# Reviewing changes to a minibinder for a BON domain-containing protein

The target is a BON domain-containing protein from Weeksellaceae.

Target sequence: MKKTLATMFIALAVLAGNTSCKNKTNDAELQTSATTIVSSNPEASVEIKDGTAHLSGTFEDEASRDATIAQLKAIPGIKDVHDMTTIREVVAVETVSPVDPAVQQKVADAIKDFPSVKVEVINNELTITGDVSTAQARRIKESVDALQVGNVNYNYNVK

Starting binder sequence: SLRMELRRRIYRIIAINAEIAKEITKFIQELAKEGKISEEEASELKQAILAANIAYNQKLQDLL

In silico complex, binder last:
Amino acid sequence: MKKTLATMFIALAVLAGNTSCKNKTNDAELQTSATTIVSSNPEASVEIKDGTAHLSGTFEDEASRDATIAQLKAIPGIKDVHDMTTIREVVAVETVSPVDPAVQQKVADAIKDFPSVKVEVINNELTITGDVSTAQARRIKESVDALQVGNVNYNYNVK
Amino acid sequence: SLRMELRRRIYRIIAINAEIAKEITKFIQELAKEGKISEEEASELKQAILAANIAYNQKLQDLL
């Protein structure tokens, strides 16, 4: 069984080398080179058609995709690269930055007069939690809004 | 992150290397069209340059 698996892999490599098309001019040689370049990404594939490389599948980021496209364009005889790829769903949050500790401290200072609330970082956003009256909630919001620090979540119980 | 920036820099270098290889093979093809080298010599040189570029870029990817 183990010898059979090894033979299968070797035979595939030999077949690729021995079964070249009669017409050696472009697509078969281009396909071999393109496949070698793209093989570093098991989630991507490439097909040569009329001298054009059709790149498809998923890349982790734009840098790796762009580098693969540049490598494909460098194959002698390639006319163009048709990009049909997607970038892996990633950092979904378009504007997420790490919460700045200085901003967190500013918010904490702004609410220090309200001992029943605390500021925490939840889902990369400053979140104020605790128990407050309606009047306190308004004062807290006014104090925090005056800091102009961006997104702050309010998740407190109003009594 | 620092890791994502490292990846971006390495892949930018790989893209630059590919552009250099493309210019070299373009020059080799021009020499063959002008009759200064044979088409067989040009094909061998272009394949050697392509193979070297692939191998070098794979080594750069190993840094990730």

All structures and binding outcomes here come from computation, not from experimental measurement.

## 1. T25S and Q47R

The starting design is the first template, the running best against which each candidate is compared. Its Thr25, in helix 1, rests on target Pro76, while Gln47, in helix 2, makes no lasting contact.

The candidate ranks far lower and has no reliably predicted pose, so it is dropped. Serine lacks the methyl group that may help threonine cover the proline ring, but the added charge at 47 could also be responsible.

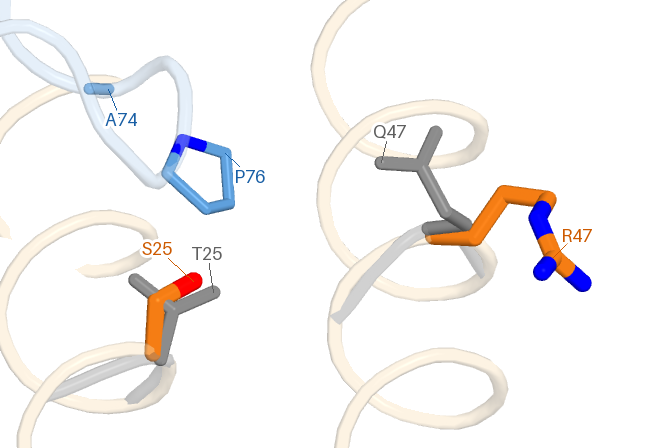
T25S and Q47R overlaid on the template pose near target Ala74 and Pro76, with old side chains gray, new ones orange and target residues blue. Dashes in these pictures mark polar contacts in a single prediction; the description keeps to bonds found in a majority of the models.

## 2. E30D and Q47R

Q47R now accompanies a shortened acidic side chain in helix 1. Neither Glu30 nor Gln47 touches the target consistently.

Predicted affinity falls sharply, the placement becomes uncertain, and the template stays. The contacts do not explain this. Q47R is common to both candidates so far, which makes it suspect without isolating it.

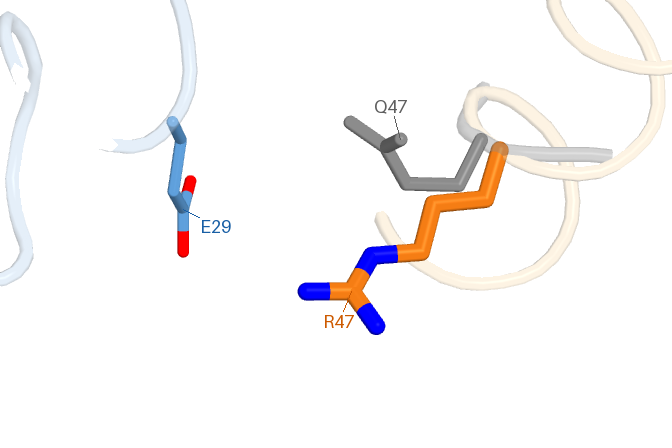
Q47R overlaid on the template pose, with target Glu29.

## 3. R7H and I14L

Both changes lie in helix 1, where Arg7 forms salt bridges to target Glu60 and Asp61, and Ile14 sits against target Ala67 and Gln71.

The pair is predicted to destabilize the complex severely and is discarded. No dependable pose emerges. Histidine is shorter than arginine and mostly neutral, so it probably serves the acidic loop poorly; leucine's different branching may also disturb the packing.

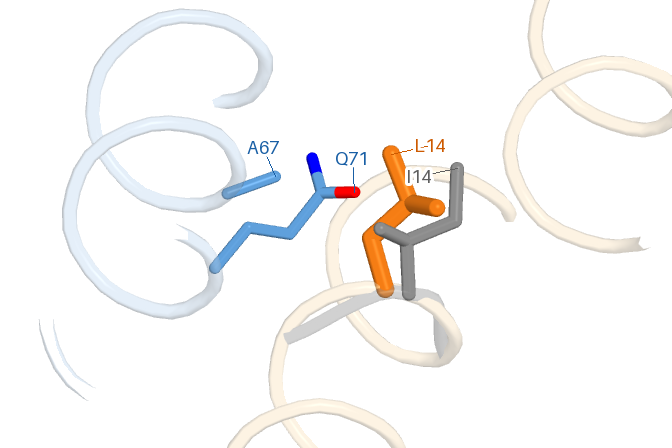
I14L overlaid on the template pose, with target Ala67 and Gln71.

## 4. L50S and N57S

Serine replaces two residues of helix 2. Leu50 lies against target Ile75 and Pro76, and Asn57 only grazes target Gln71.

Predicted affinity is much lower, with no settled pose, and neither change is kept. A small polar side chain at 50 would leave the hydrophobic loop poorly covered, which seems the likelier cost.

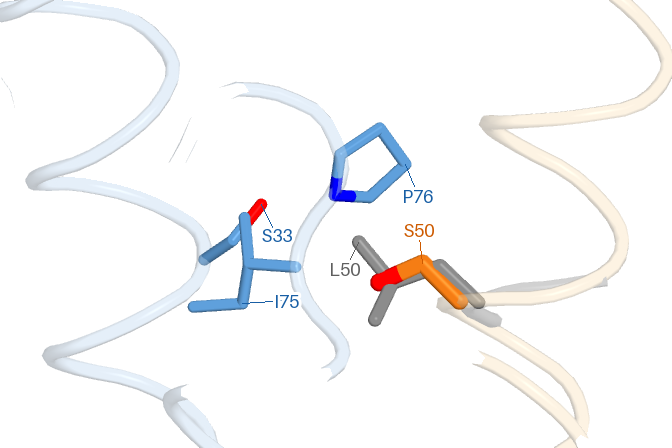
L50S overlaid on the template pose, with target Ser33, Ile75 and Pro76.

## 5. N57I and Q61Y

Asn57 and Gln61, late in helix 2, both brush target Gln71, and Gln61 also lightly contacts target Ser40.

These changes are predicted to impair binding heavily, so the template stands. The candidate cannot be placed with confidence. Bulkier, more hydrophobic side chains may suit these polar partners less well than the original amides.

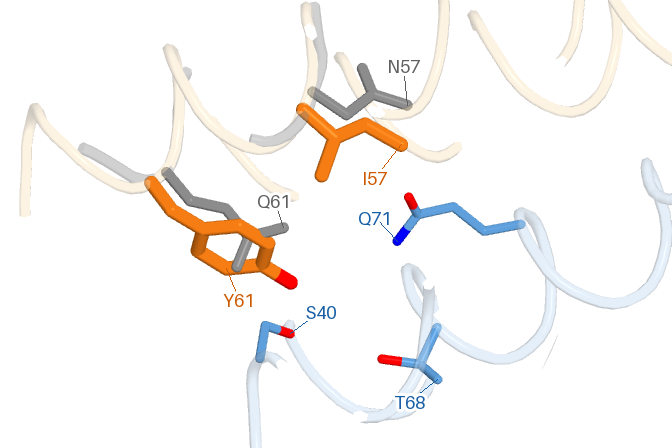
N57I and Q61Y overlaid on the template pose, with target Ser40, Thr68 and Gln71.

## 6. A18S and L50I

Ala18, in helix 1, nestles against target Ala70 and Gln71. Leu50 covers target Ile75 and Pro76.

Predicted affinity is essentially unchanged, and the template is retained. The pose shifts: Ser18 keeps alanine's partners, Ile50 adds target Ala74 to leucine's, and binder Arg7 loses its salt bridge to target Glu60. Serine stays small and isoleucine preserves hydrophobic bulk, which plausibly explains the tolerance.

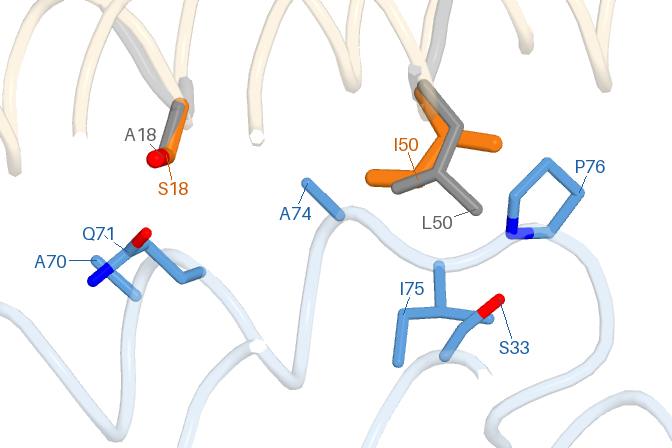
A18S and L50I with target Ala70, Gln71, Ala74, Ile75 and Pro76.

## 7. R7S and L50V

Both residues shrink: Arg7, which pairs with target Glu60 and Asp61, and Leu50, which meets target Ile75 and Pro76.

With a far lower rank and no trustworthy pose, the candidate is set aside. Serine cannot form salt bridges, and valine may be too short to fill leucine's place. Either loss could account for the result.

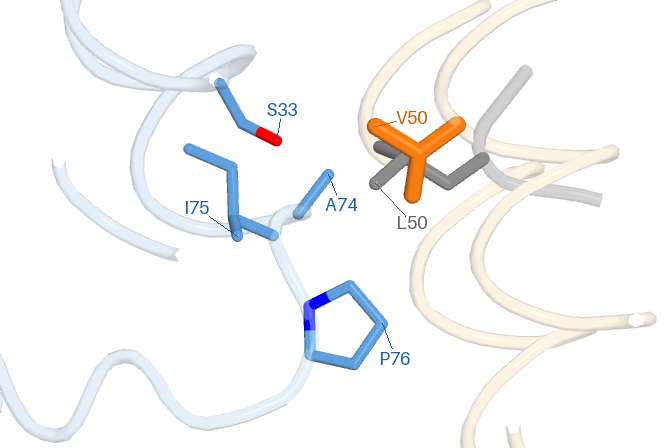
L50V with target Ser33, Ala74, Ile75 and Pro76.

## 8. R7F and A15V

An aromatic ring replaces Arg7, the partner of target Glu60 and Asp61. Further along helix 1, Ala15 just reaches target Ala67 and Ala70.

Predicted affinity drops steeply, and the template is unchanged. The pose is unresolved. Phenylalanine offers the carboxylates neither positive charge nor conventional hydrogen bonds, a likely penalty, though this candidate cannot separate it from the valine's effect.

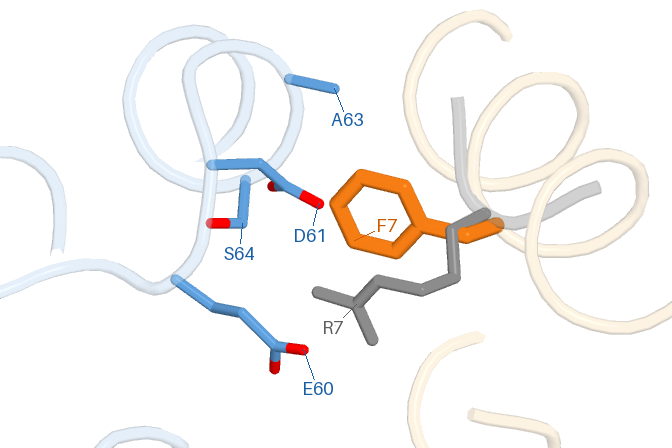
R7F overlaid on the template pose, with target Glu60, Asp61, Ala63 and Ser64.

## 9. A15V and A52Y

A15V returns alongside a change in helix 2. Ala15 has only marginal contact with target Ala67 and Ala70, and Ala52 has no regular partner on the target.

The combination is predicted to stabilize the complex and becomes the new template. Val15 packs against both alanines, the pose shifts, and binder Asn57 settles against target Gln71. Tyr52 makes no persistent target contact.

Valine's extra methyl groups probably fill space over the small target side chains, although an indirect contribution from Tyr52 remains possible. Valine's success here also points toward R7F as the problem in candidate 8.

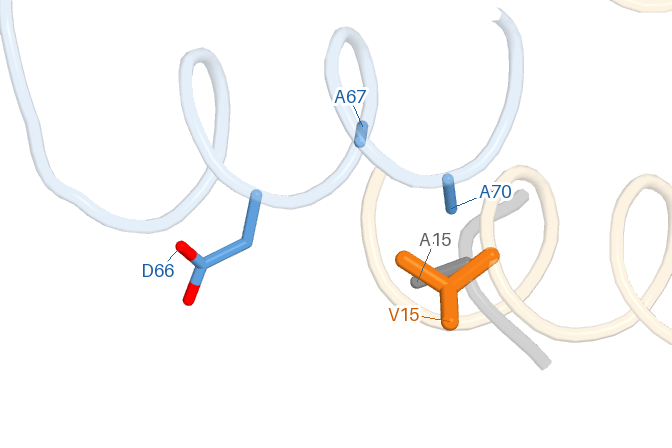
A15V with target Asp66, Ala67 and Ala70.

## 10. R7G and A51R

Arg7 again gives up the side chain that pairs with target Glu60 and Asp61. Ala51, in helix 2, rests on target Ile10.

The candidate ranks much lower, lacks a credible pose and is not adopted. Glycine removes the charge and tends to weaken helices, while arginine at 51 puts a large charged group at a hydrophobic contact. Both may contribute.

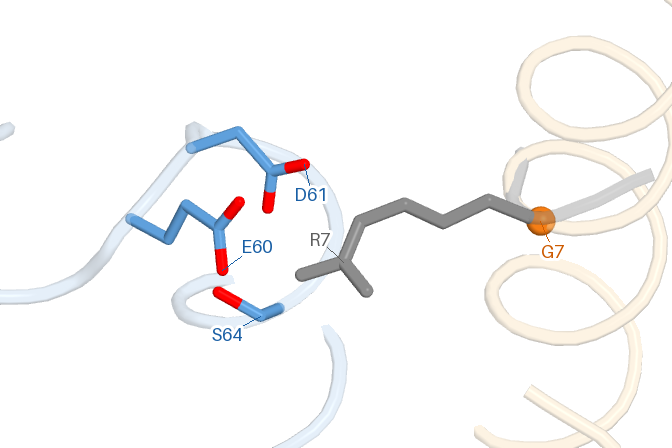
R7G overlaid on the template pose, with target Glu60, Asp61 and Ser64.

## 11. I14S and L50Y

Ile14 contacts target Ala67 and Gln71 from helix 1, and Leu50 contacts target Ile75 and Pro76 from helix 2.

A large fall in predicted affinity leaves the template in place. The prediction finds no firm pose. Serine probably leaves a gap against the target helix, whereas tyrosine may be too large for the space beside the loop.

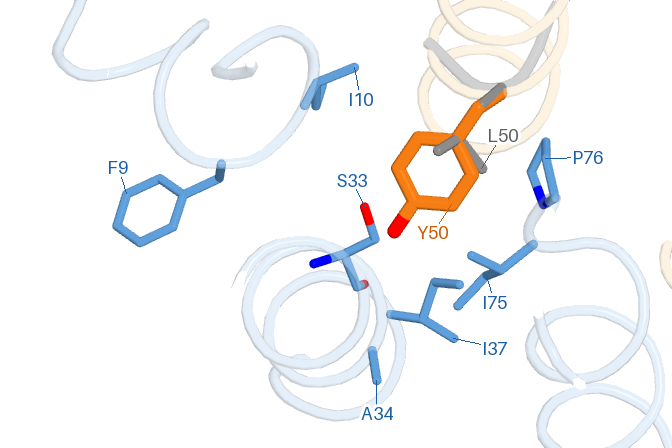
L50Y overlaid on the template pose, with target residues including Ser33, Ile37, Ile75 and Pro76.

## 12. A18V and Q61L

Ala18 fits against target Ala70 and Gln71, while Gln61 skims target Ser40 and Gln71.

The changes are predicted to impair binding severely and are dropped. The binder's position is uncertain. Valine may crowd a close approach between helices, and leucine cannot hydrogen-bond to the polar residues near position 61.

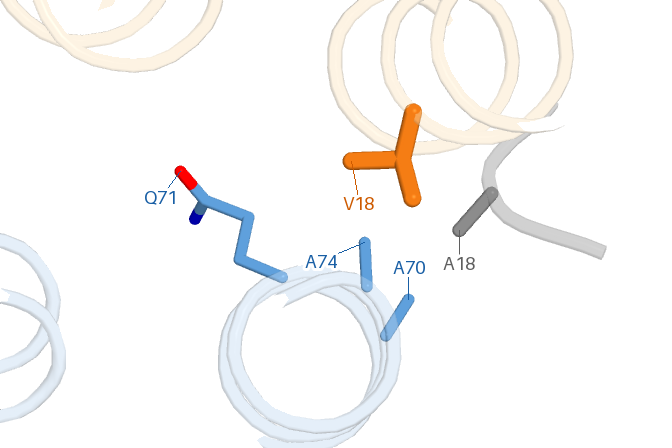
A18V with target Ala70, Gln71 and Ala74.

## 13. A18V and L50I

A18V is now paired with L50I. The original Ala18 meets target Ala70 and Gln71, and Leu50 meets target Ile75 and Pro76.

Predicted affinity is far lower, again without a reliable pose, and the template holds. L50I was tolerated alongside Ser18 on the earlier template, so Val18 is the stronger suspect. Position 18 appears to have room for alanine or serine but not for a branched side chain.

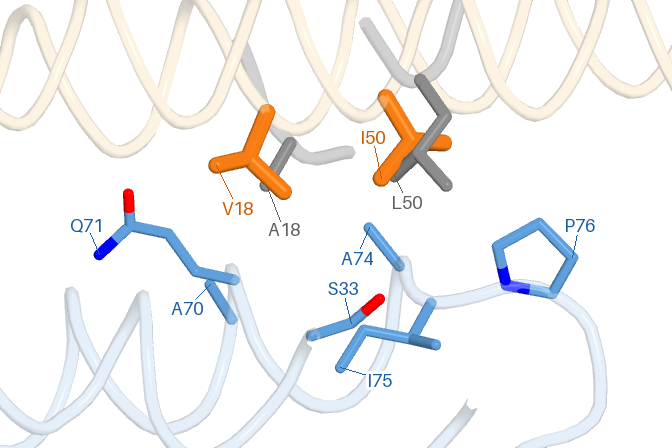
A18V and L50I with target Ala70, Gln71, Ala74, Ile75 and Pro76.

## 14. A21Q and K22M

These neighbors in helix 1 face target Ala74, at the end of a target helix. Ala21 touches it only lightly, and Lys22 lies against it.

Predicted affinity rises, and this candidate takes over as the template. Gln21 packs on Ala74 and hydrogen-bonds to its backbone, while Met22 spans target Lys73 and Ala74.

Backbone carbonyls at a helix end often lack partners, which an amide side chain can supply. Methionine keeps a long, flexible chain while removing a positive charge near Lys73. Both effects are plausible, and their shares cannot be separated.

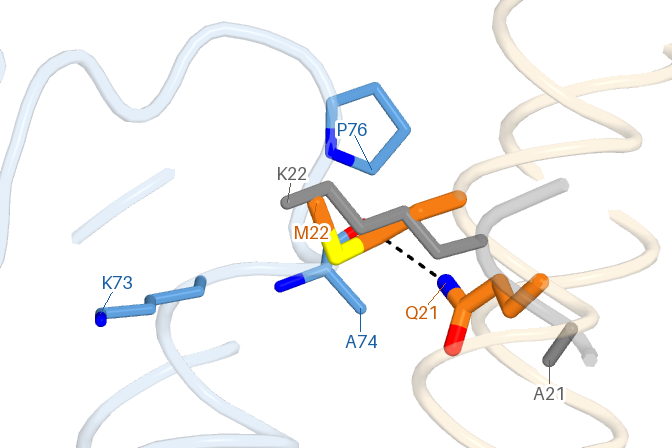
A21Q and K22M with target Lys73, Ala74 and Pro76.

## 15. Y11Q and D62N

Tyr11, in helix 1, lies across target Ala63, Ser64 and Ala67. Asp62, near the end of helix 2, has no sustained target contact.

This candidate ranks far lower and is rejected. The pose shifts, neither Gln11 nor Asn62 holds a target contact, and binder Arg7 loses its salt bridge to target Asp61. The broad aromatic ring probably helps seat helix 1 over these small residues, though D62N is not cleared of blame.

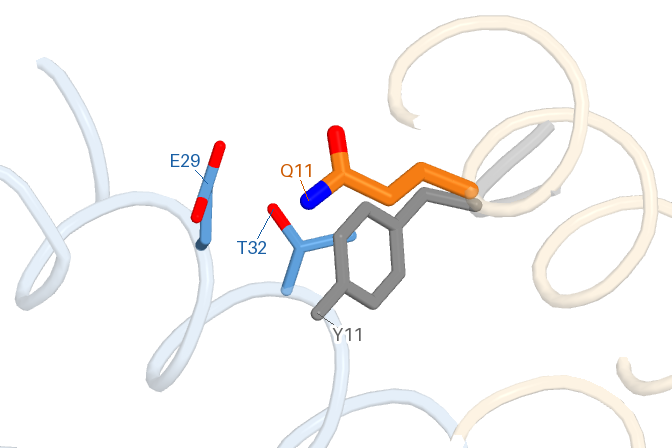
Y11Q with target Glu29 and Thr32, the old binder overlaid on the new pose.

## 16. V15P and E39R

Val15 packs against target Ala67 and Ala70. Glu39, in helix 2, does not engage the target steadily.

The pair is predicted to destabilize the complex greatly, so the template is kept. No convincing pose remains. Proline lacks a backbone amide hydrogen and probably distorts helix 1 in the middle of its binding face; the contacts say nothing about the charge reversal at 39.

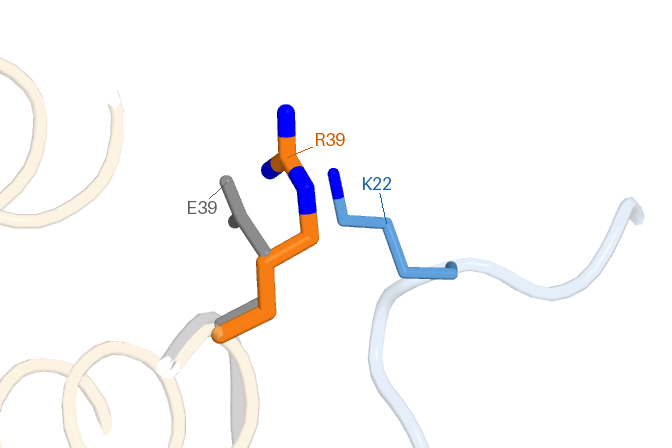
E39R overlaid on the template pose, with target Lys22.

## The resulting design

The best design is candidate 14, which carries A15V, A21Q, K22M and A52Y. It ranks far higher than the starting design, and its interface is predicted with confidence.

Final binder sequence: SLRMELRRRIYRIIVINAEIQMEITKFIQELAKEGKISEEEASELKQAILAYNIAYNQKLQDLL

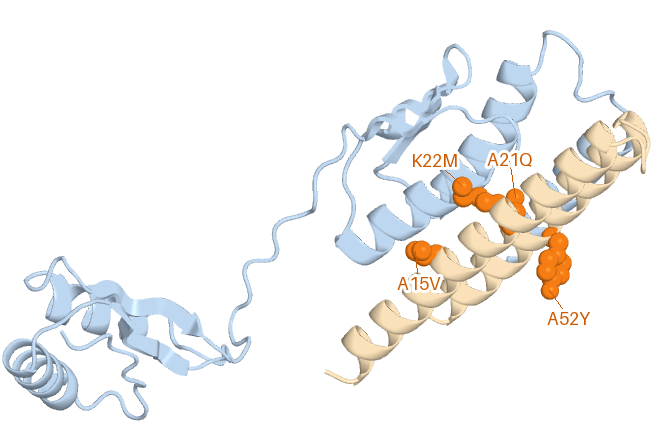
The whole final complex, with the target pale blue, the binder pale orange and side chains that differ from the start as orange spheres.

## What the predictions favor against this target

The predictions favor a binder helix laid along the target from Glu60 to Pro76. Changes were made in pairs, so each positional preference is an inference.

Binder Arg7 supplies a long, positive side chain for target Glu60 and Asp61, and every candidate replacing it ranks far lower. Binder Tyr11, Ile14 and Val15 cover the alanine-rich target helix with aromatic and branched hydrophobic groups, while position 18 appears to need a small residue. Near target Lys73 and Ala74, the favored pair is a hydrogen-bonding glutamine at 21 and an uncharged methionine at 22.

At the target's Ile75 and Pro76 loop, binder position 50 suits leucine or possibly isoleucine, with Thr25 and Lys46 also resting on the proline. In the final model, binder Asn57 and Gln61 hydrogen-bond to target Gln71 and Ser40, respectively, which argues for keeping them polar. Binder Ala51 and Ile54 pack on target Leu12, Ile54 also meets target Ile37, and binder Lys59 lies against target Leu5.

The predictions argue against removing the charge at binder position 7, losing the ring at 11, putting proline at 15 or valine at 18, and making position 50 much smaller or larger. Arginine at 47 also warrants caution, although the contacts offer no reason for it.